Student: The target is an NYN domain-containing protein from unclassified Elusimicrobiota.

Target sequence: MTVRLFCVDGTNLVRTAYGYGGPAHQAQEQADAERLVAILAQVCEDADGALELELFFDGAFRLMPECGLTGLRVRFTHEATADELILDRVRSRCWSGGGPVTVVTADAELGRLAQAEGGKWIRVAHGTPSESVARKIGGRFSR

Starting minibinder sequence: MAIPIEQMTKAEKRLLRLMAKSSAEARRLVREGGADPEEAYRQLRAVLEDYLEELEERVEARLRR

Folding the sequences together gives this model.
């Protein structure tokens, strides 16, 4: 049985979906990032071990609710970029034969690069709320 | 498992750097940021275990070629 890996471009989704820019929105961006974590942790729990989610946020390590609990892995890029880490993960999984990798992002360049490396892409339109992202991931997995 | 730096790929070296940076930041959060040490190091451990697992997968796959 092959476990499906989803690599979710978290900072991209929060900023693209909710339109954040500049420092005036930092607290709201963090609150929305934490909401995204909670929603996706529930997706992993509902999948009962059949999928893995890696959720990428720009910046340094920081504490997040529900980190590391239900097959959801939160990752912080520090000086790297989410693009670099996600593409490395797609390559790594394809190389190891470890199962399908799907990248979830609004960034079309990243999505196309992931496909070129053998991964799949769930394109997320601007303004898509976190619950809709969760349904796309859950719908791709279920049945 | 220790491997020479010269035998590691760029991606593998990046994982080690992320582990080191995450560790340093967790210690800073406890020392300077008021974070609860038990919670900070529990979350740090989870992050480090995730990166180590990925590193081991990459090295193992590469060496089996």
């Amino acid at each position: 049985m092959t476990v499906r890996l989803f690599c979710v471009d978290g900072t991209n989704l929060v900023r693209t979906a909710y339109g954040y820019g500049g420092p005036a929105h930092q607290a709201q961006e963090q609150a929305d990032a934490e909401r995204l974590v909670a929603i996706l942790a529930q997706v992993c729990e509902d999948a009962d071990g059949a999928l893995e989610l890696e959720l990428f946020f720009d910046g340094a390590f920081r504490l997040m609710p529900e980190c590391g609990l239900t097959g959801l892995r939160v990752r912080f890029t520090h000086e790297a970029t989410a693009d670099e880490l996600i593409l490395d993960r797609v390559r790594s999984r394809c190389w190891s034969g470890g199962g399908p990798v799907t990248v979830v992002t609004a960034d079309a360049e990243l999505g196309r690069l992931a496909q070129a490396e053998g991964g799949k892409w769930i394109r997320v339109a601007h303004g898509t709320p976190s619950e809709s992202v969760a349904r796309k991931i859950g719908g791709r997995f279920s049945r | 498992m220790a491997i020479p730096i010269e035998q590691m790929t760029k991606a593998e070296k990046r994982l080690l750097r992320l582990m080191a940076k995450s560790s340093a930041e967790a210690r800073r959060l406890v020392r300077e940021g008021g974070a609860d040490p038990e919670e900070a190091y529990r979350q740090l451990r989870a992050v480090l275990e995730d990166y180590l697992e990925e590193l081991e997968e990459r090295v193992e796959a590469r060496l089996r070629r």

None of these binders has been made or tested, so every structure and binding effect is a prediction.

True or false: Ala11→Tyr/Glu54→Asp weakens the binder's hold on the target.

Tutor: False; predicted binding barely shifts, and the starting design remains the current lead. In the binder's first helix, Ala11 only grazes target Asp88, whereas Tyr11 rests against Asp88 and Ser92. In the second helix, the shorter Asp54 keeps the salt bridges to target Arg75 and Arg89, still near the target's own Glu54, but stops packing against Arg89. Gains and losses may cancel.

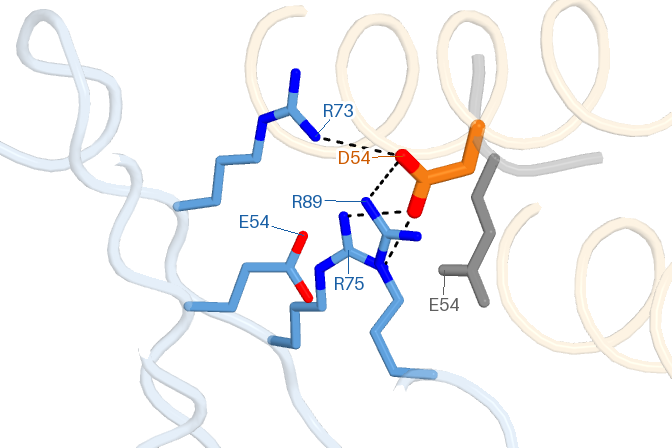
Glu54→Asp near target Glu54, Arg75 and Arg89, with the old side chain gray, the new one orange and target residues blue. Throughout, dashed lines are the polar contacts of just the one model drawn; only those that persist from model to model count as bonds in the text.

Student: Does the Lys21→Arg/Glu25→Gln variant outperform the current lead at binding?

Tutor: No, it is predicted to underperform badly. In the first helix, Lys21 touches target His78 and pairs with Glu79, while binder Glu25 lies against target Ala60 and Phe61. Both swaps look mild, yet the variant cannot be placed reliably on the target, so there are no new contacts to explain the loss.

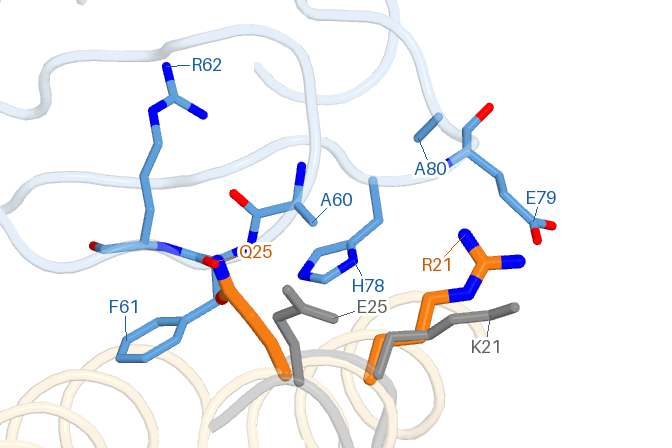
Lys21→Arg/Glu25→Gln laid onto the earlier pose, near target Ala60, Phe61, His78 and Glu79.

Student: Judge the Glu39→Asp/Ala40→Ile variant: does binding drop?

Tutor: Yes, predicted binding drops sharply. Both original second-helix residues skim target Leu63, and Ala40 also skims target Phe61. The variant has no dependable binding arrangement. Branched isoleucine may crowd that spot, or aspartate may weaken the helix.

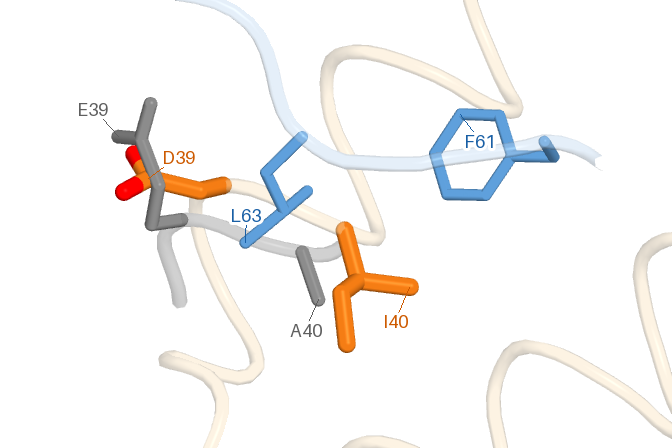
Glu39→Asp/Ala40→Ile laid onto the earlier pose, beside target Phe61 and Leu63.

Student: What verdict would you give Arg14→Gln/Leu29→His?

Tutor: Neutral; computed binding is about flat, so the current lead stays. In the first helix, Gln14 gives up arginine's salt bridge to target Asp88 and most of its contact with Glu84 and Leu85. His29 keeps leucine's contact with target Phe61, hydrogen-bonds to that residue's backbone and reaches Arg62, which may compensate.

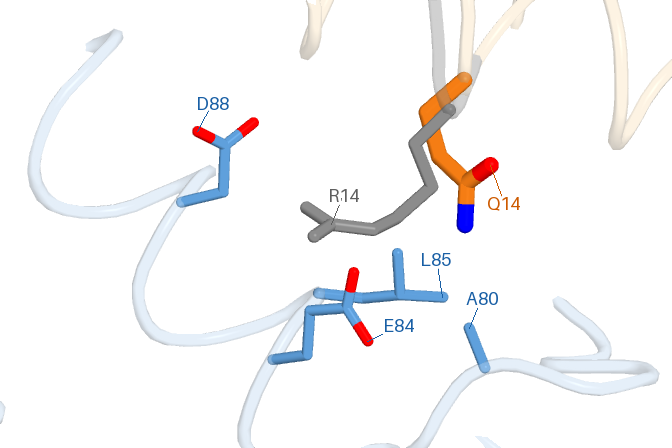
Arg14→Gln with target Ala80, Glu84, Leu85 and Asp88.

Student: Ser22→Tyr/Glu54→Ser: good idea or bad idea for binding?

Tutor: Bad idea; expected binding falls steeply, and no trustworthy complex emerges. Binder Ser22 fits against target Phe61 and hydrogen-bonds to His78, where tyrosine may be too bulky. Serine at binder position 54 also lacks the charge to pair with target Arg75 and Arg89. Either swap could be responsible.

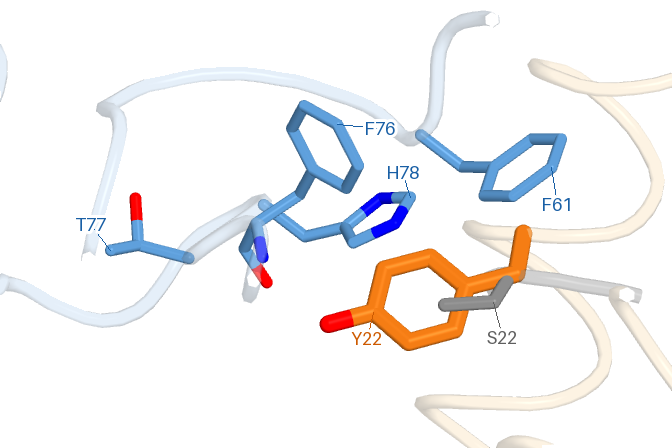
Ser22→Tyr laid onto the earlier pose, near target Phe61, Phe76 and His78.

Student: How is the thermodynamic favourability of binding affected by Lys21→Ala/Tyr51→Trp?

Tutor: It goes up in the prediction, and this variant becomes the current lead. Ala21 still touches target His78 but loses lysine's salt bridge to Glu79. In the second helix, Trp51 stays against target Arg75 and trades tyrosine's hydrogen bond to the Phe76 backbone for contact with Leu85. The larger ring may bury more nonpolar surface, and alanine favours a helix, so either could contribute. Binder Arg58 also gains a salt bridge to target Asp88.

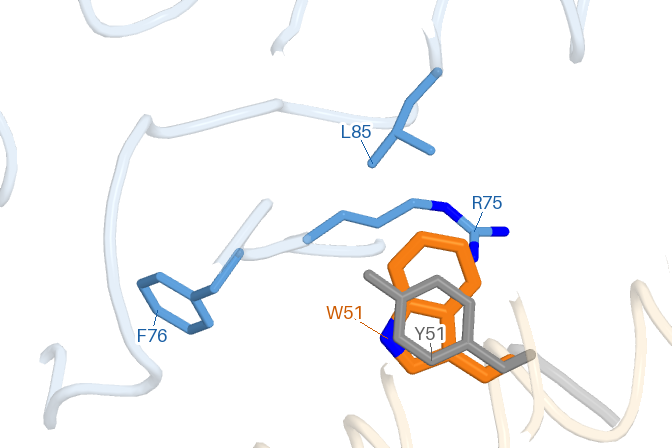
Tyr51→Trp with target Arg75, Phe76 and Leu85.

Student: True or false: adding Leu18→Ile/Glu49→Arg makes a weaker binder.

Tutor: False, it is predicted to bind more strongly, and both swaps carry forward into the current lead. In the first helix, Ile18 meets target Thr77, His78 and Leu85 just as leucine does, while second-helix position 49 has no lasting target contact either way. The benefit may be indirect: binder Arg17 now forms a salt bridge with target Glu79, and binder Arg42 reaches target Leu69.

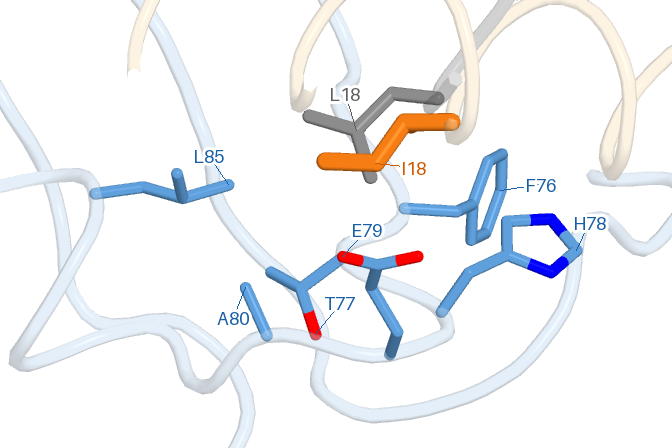
Leu18→Ile among target Thr77, His78, Glu79 and Leu85.

Student: Does Gln43→Tyr/Trp51→Tyr outperform the current lead?

Tutor: No, its modelled binding is weaker. In the second helix, Tyr43 adds contact with target Phe61 and Phe76 but loses glutamine's hydrogen bond to the Met64 backbone. Binder Tyr51 recovers its bond to the target Phe76 backbone but leaves Leu85. The bridge from binder Arg17 to target Glu79 also goes, and the new contacts apparently do not cover these losses.

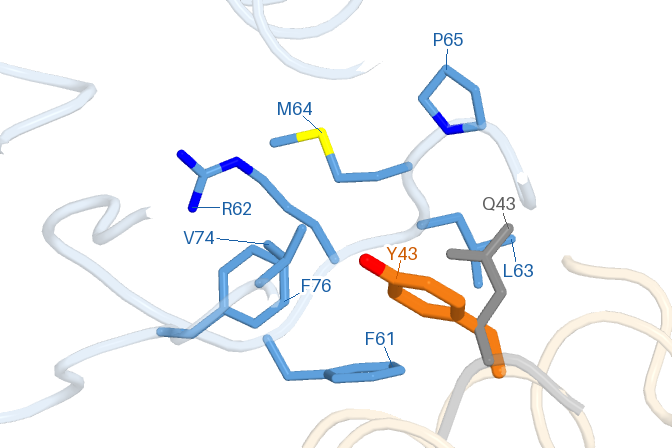
Gln43→Tyr with target Phe61, Leu63, Met64 and Phe76.

Student: Judge Ile18→Ala/Ala61→Phe: does binding to the target drop?

Tutor: Yes, it is predicted to drop. Ala18 only brushes target Phe76 and His78, losing isoleucine's fit against Thr77, His78 and Leu85. Late in the second helix, the binder's new Phe61 lies against target Trp95 and Ser96, where alanine hardly reaches Ser96. That gain at the edge seems too small to offset the lost packing.

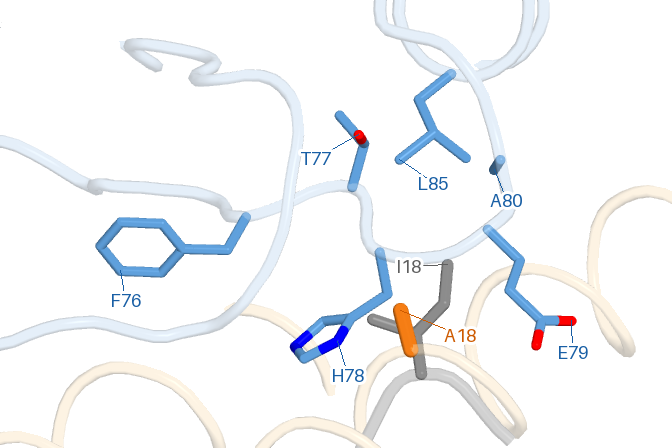
Ile18→Ala with target Phe76, Thr77, His78 and Leu85.

Student: What is your verdict on Arg17→Met/Glu57→Gln?

Tutor: Very unfavourable; computed binding goes far down. First-helix Arg17 pairs with target Glu79, and second-helix Glu57 with target Arg89 and Arg93. Neither neutral replacement keeps a persistent contact. This suggests the charge pairs matter, though their separate shares are unknown.

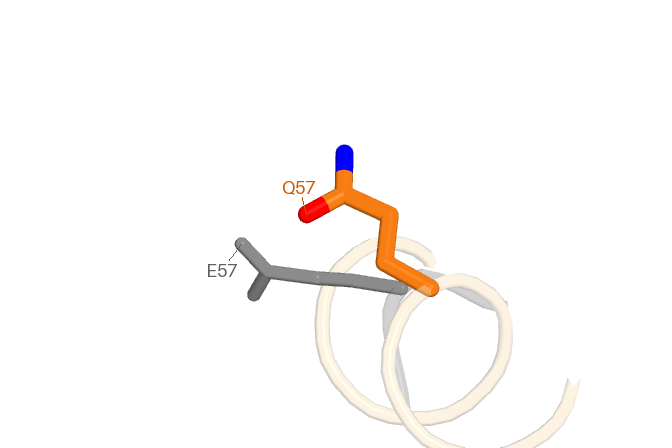
Glu57→Gln with the old binder laid onto the new pose and no target residue close enough to draw.

Student: Is Leu29→Phe/Ala46→Gly a good or bad idea for binding?

Tutor: A bad one; predicted affinity falls a long way, and the binder sits differently. Leu29 rests on target Phe61, but Phe29 finds no stable partner. Second-helix Gly46 loses alanine's faint contact with target Gly68. The ring may fit poorly, or flexible glycine may loosen the helix.

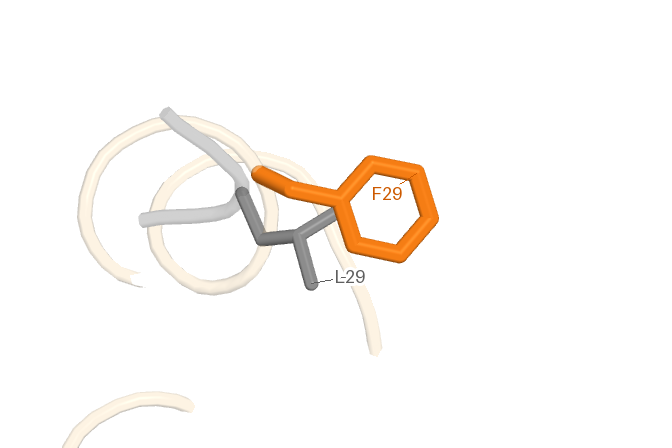
Leu29→Phe with the old binder laid onto the new pose and no target residue near enough to show.

Student: How does Ser22→Thr/Trp51→Glu affect the favourability of binding?

Tutor: It goes down greatly in the prediction, leaving no reliable placement. Glutamate could in principle pair with target Arg75, but cannot supply tryptophan's broad surface against Arg75 and Leu85. Threonine keeps a hydroxyl, yet its extra methyl might disturb the hydrogen bond that binder Ser22 makes to target His78.

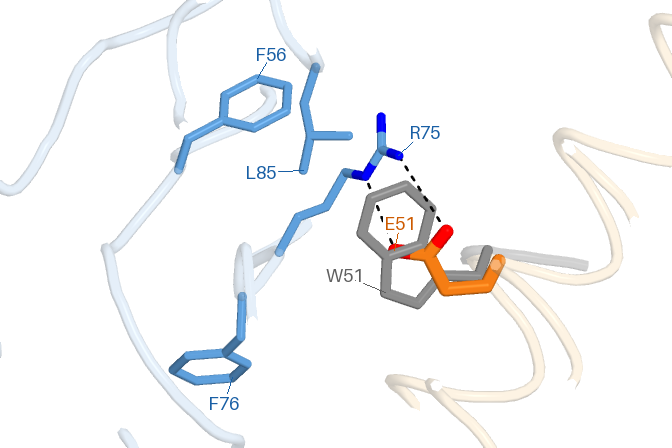
Trp51→Glu with target Phe56, Arg75, Phe76 and Leu85.

Student: True or false: Ala40→Glu/Asp50→Glu weakens binding.

Tutor: True, it is expected to become much weaker, with no convincing complex. In the current lead, Ala40 nestles against target Leu63, while second-helix Asp50 lies against target Arg73 and makes a backbone hydrogen bond with Arg75. A long, charged side chain may suit that leucine poorly, though this variant alone cannot separate the swaps.

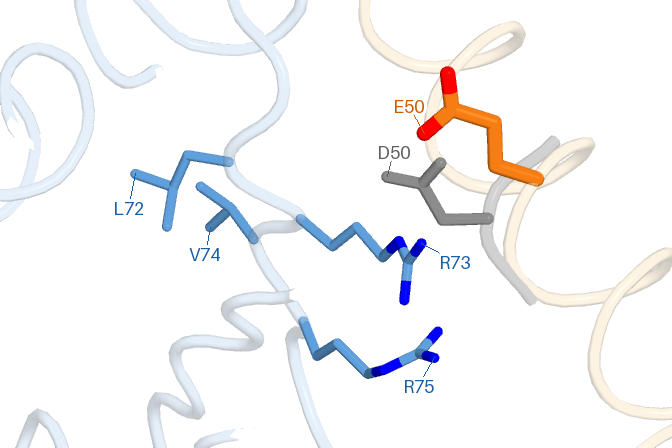
Asp50→Glu laid onto the earlier pose, along target Leu72, Arg73, Val74 and Arg75.

Student: Does Leu29→Met/Arg58→Glu bind better than the current lead?

Tutor: No, it is predicted to underperform. Met29 keeps target Phe61 and adds Arg62 and Leu63. In the second helix, Glu58 still touches target Ser92 but loses arginine's salt bridge and backbone hydrogen bond to Asp88. Putting an acid near that acidic residue plausibly costs more than methionine adds.

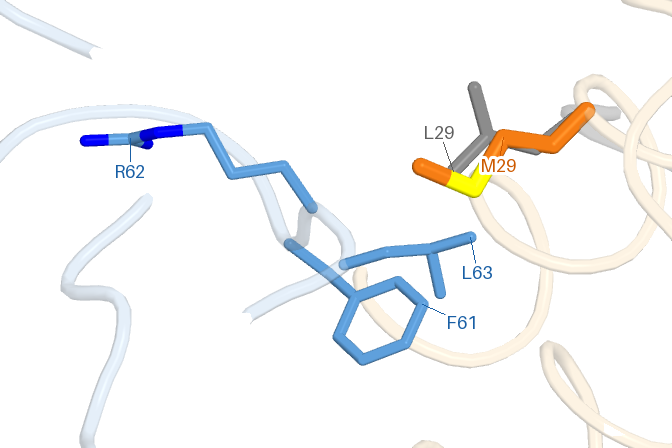
Leu29→Met with target Phe61, Arg62 and Leu63.

Student: Judge the Gln43→Asn/Leu44→Tyr variant: does binding fall?

Tutor: Yes, modelled binding falls. Asn43 keeps target Leu63 and the Met64 backbone bond, exchanging Cys67 for Phe61. Binder Tyr44 touches target Phe61 as leucine does. These contacts explain little, but binder Ala40 loses target Leu63, and binder Arg42 trades its bond to the target Cys67 backbone for a salt bridge with Glu66, hinting at a shifted fit.

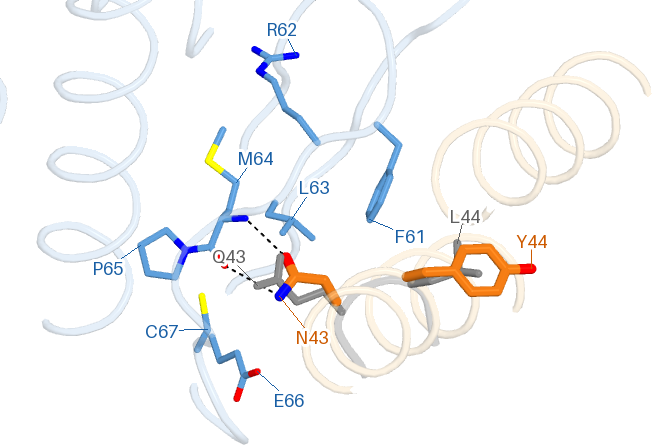
Gln43→Asn/Leu44→Tyr with target Phe61, Leu63, Met64, Glu66 and Cys67.

Student: What verdict would you give Ala21→Glu/Asp50→Glu?

Tutor: Unfavourable; predicted binding goes down. Glu21 keeps alanine's contact with target His78 but sits near Glu79, which probably repels it. Binder Glu50 retains aspartate's contacts with target Arg73 and Arg75. That points toward Ala40→Glu as the larger problem in the earlier pairing, without showing that Glu50 is harmless.

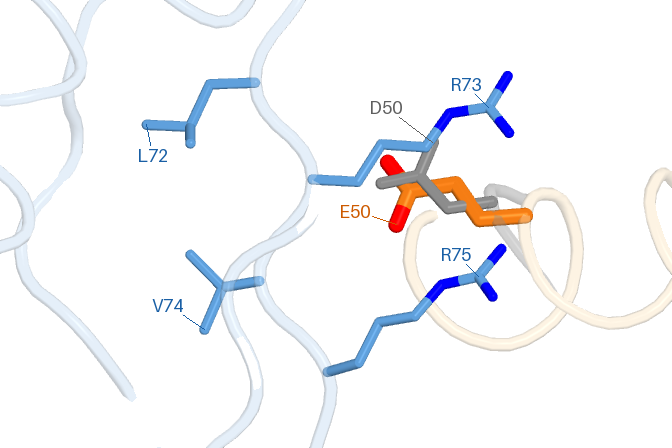
Asp50→Glu with target Leu72, Arg73, Val74 and Arg75.

Student: Which design is best overall?

Tutor: The one carrying Leu18→Ile/Lys21→Ala/Glu49→Arg/Tyr51→Trp. It is predicted to bind far better than the start, and its interface is modelled with confidence.

Final sequence: MAIPIEQMTKAEKRLLRIMAASSAEARRLVREGGADPEEAYRQLRAVLRDWLEELEERVEARLRR

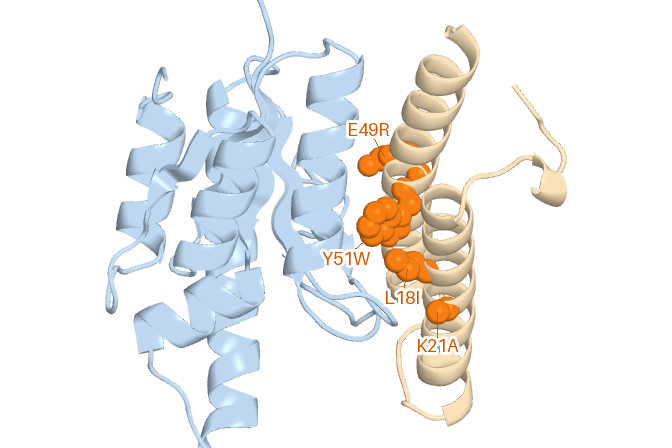
The final complex, with the target pale blue, the binder pale orange and side chains that differ from the start as orange spheres.

Student: So what does this target want from a binder?

Tutor: The predictions favour two helices combining nonpolar packing with matched charges, though paired swaps leave each position's role an inference. Binder position 18 suits a branched nonpolar side chain against target Thr77, His78 and Leu85, and binder position 51 a broad aromatic against target Arg75 and Leu85. Binder Glu25, Ala26, Leu29, Leu44 and Val47 surround target Phe61. Small residues suit binder positions 21, 22 and 40, with hydrogen bonds from Ser22 to target His78 and from binder Gln43 to the target Met64 backbone.

For charge, they favour binder Arg17 facing target Glu79, binder Arg14 and Arg58 facing target Asp88, an acid at binder position 54 facing target Arg75 and Arg89, and binder Glu57 facing target Arg89 and Arg93. Of these, Arg14 appears replaceable in at least one combination.

They disfavour variants that enlarge binder positions 22 or 40, shrink 18 or 51, replace Gln43, neutralize 17 and 57, put glycine in the middle of the second helix, or bring acids close to target Glu79 or Asp88.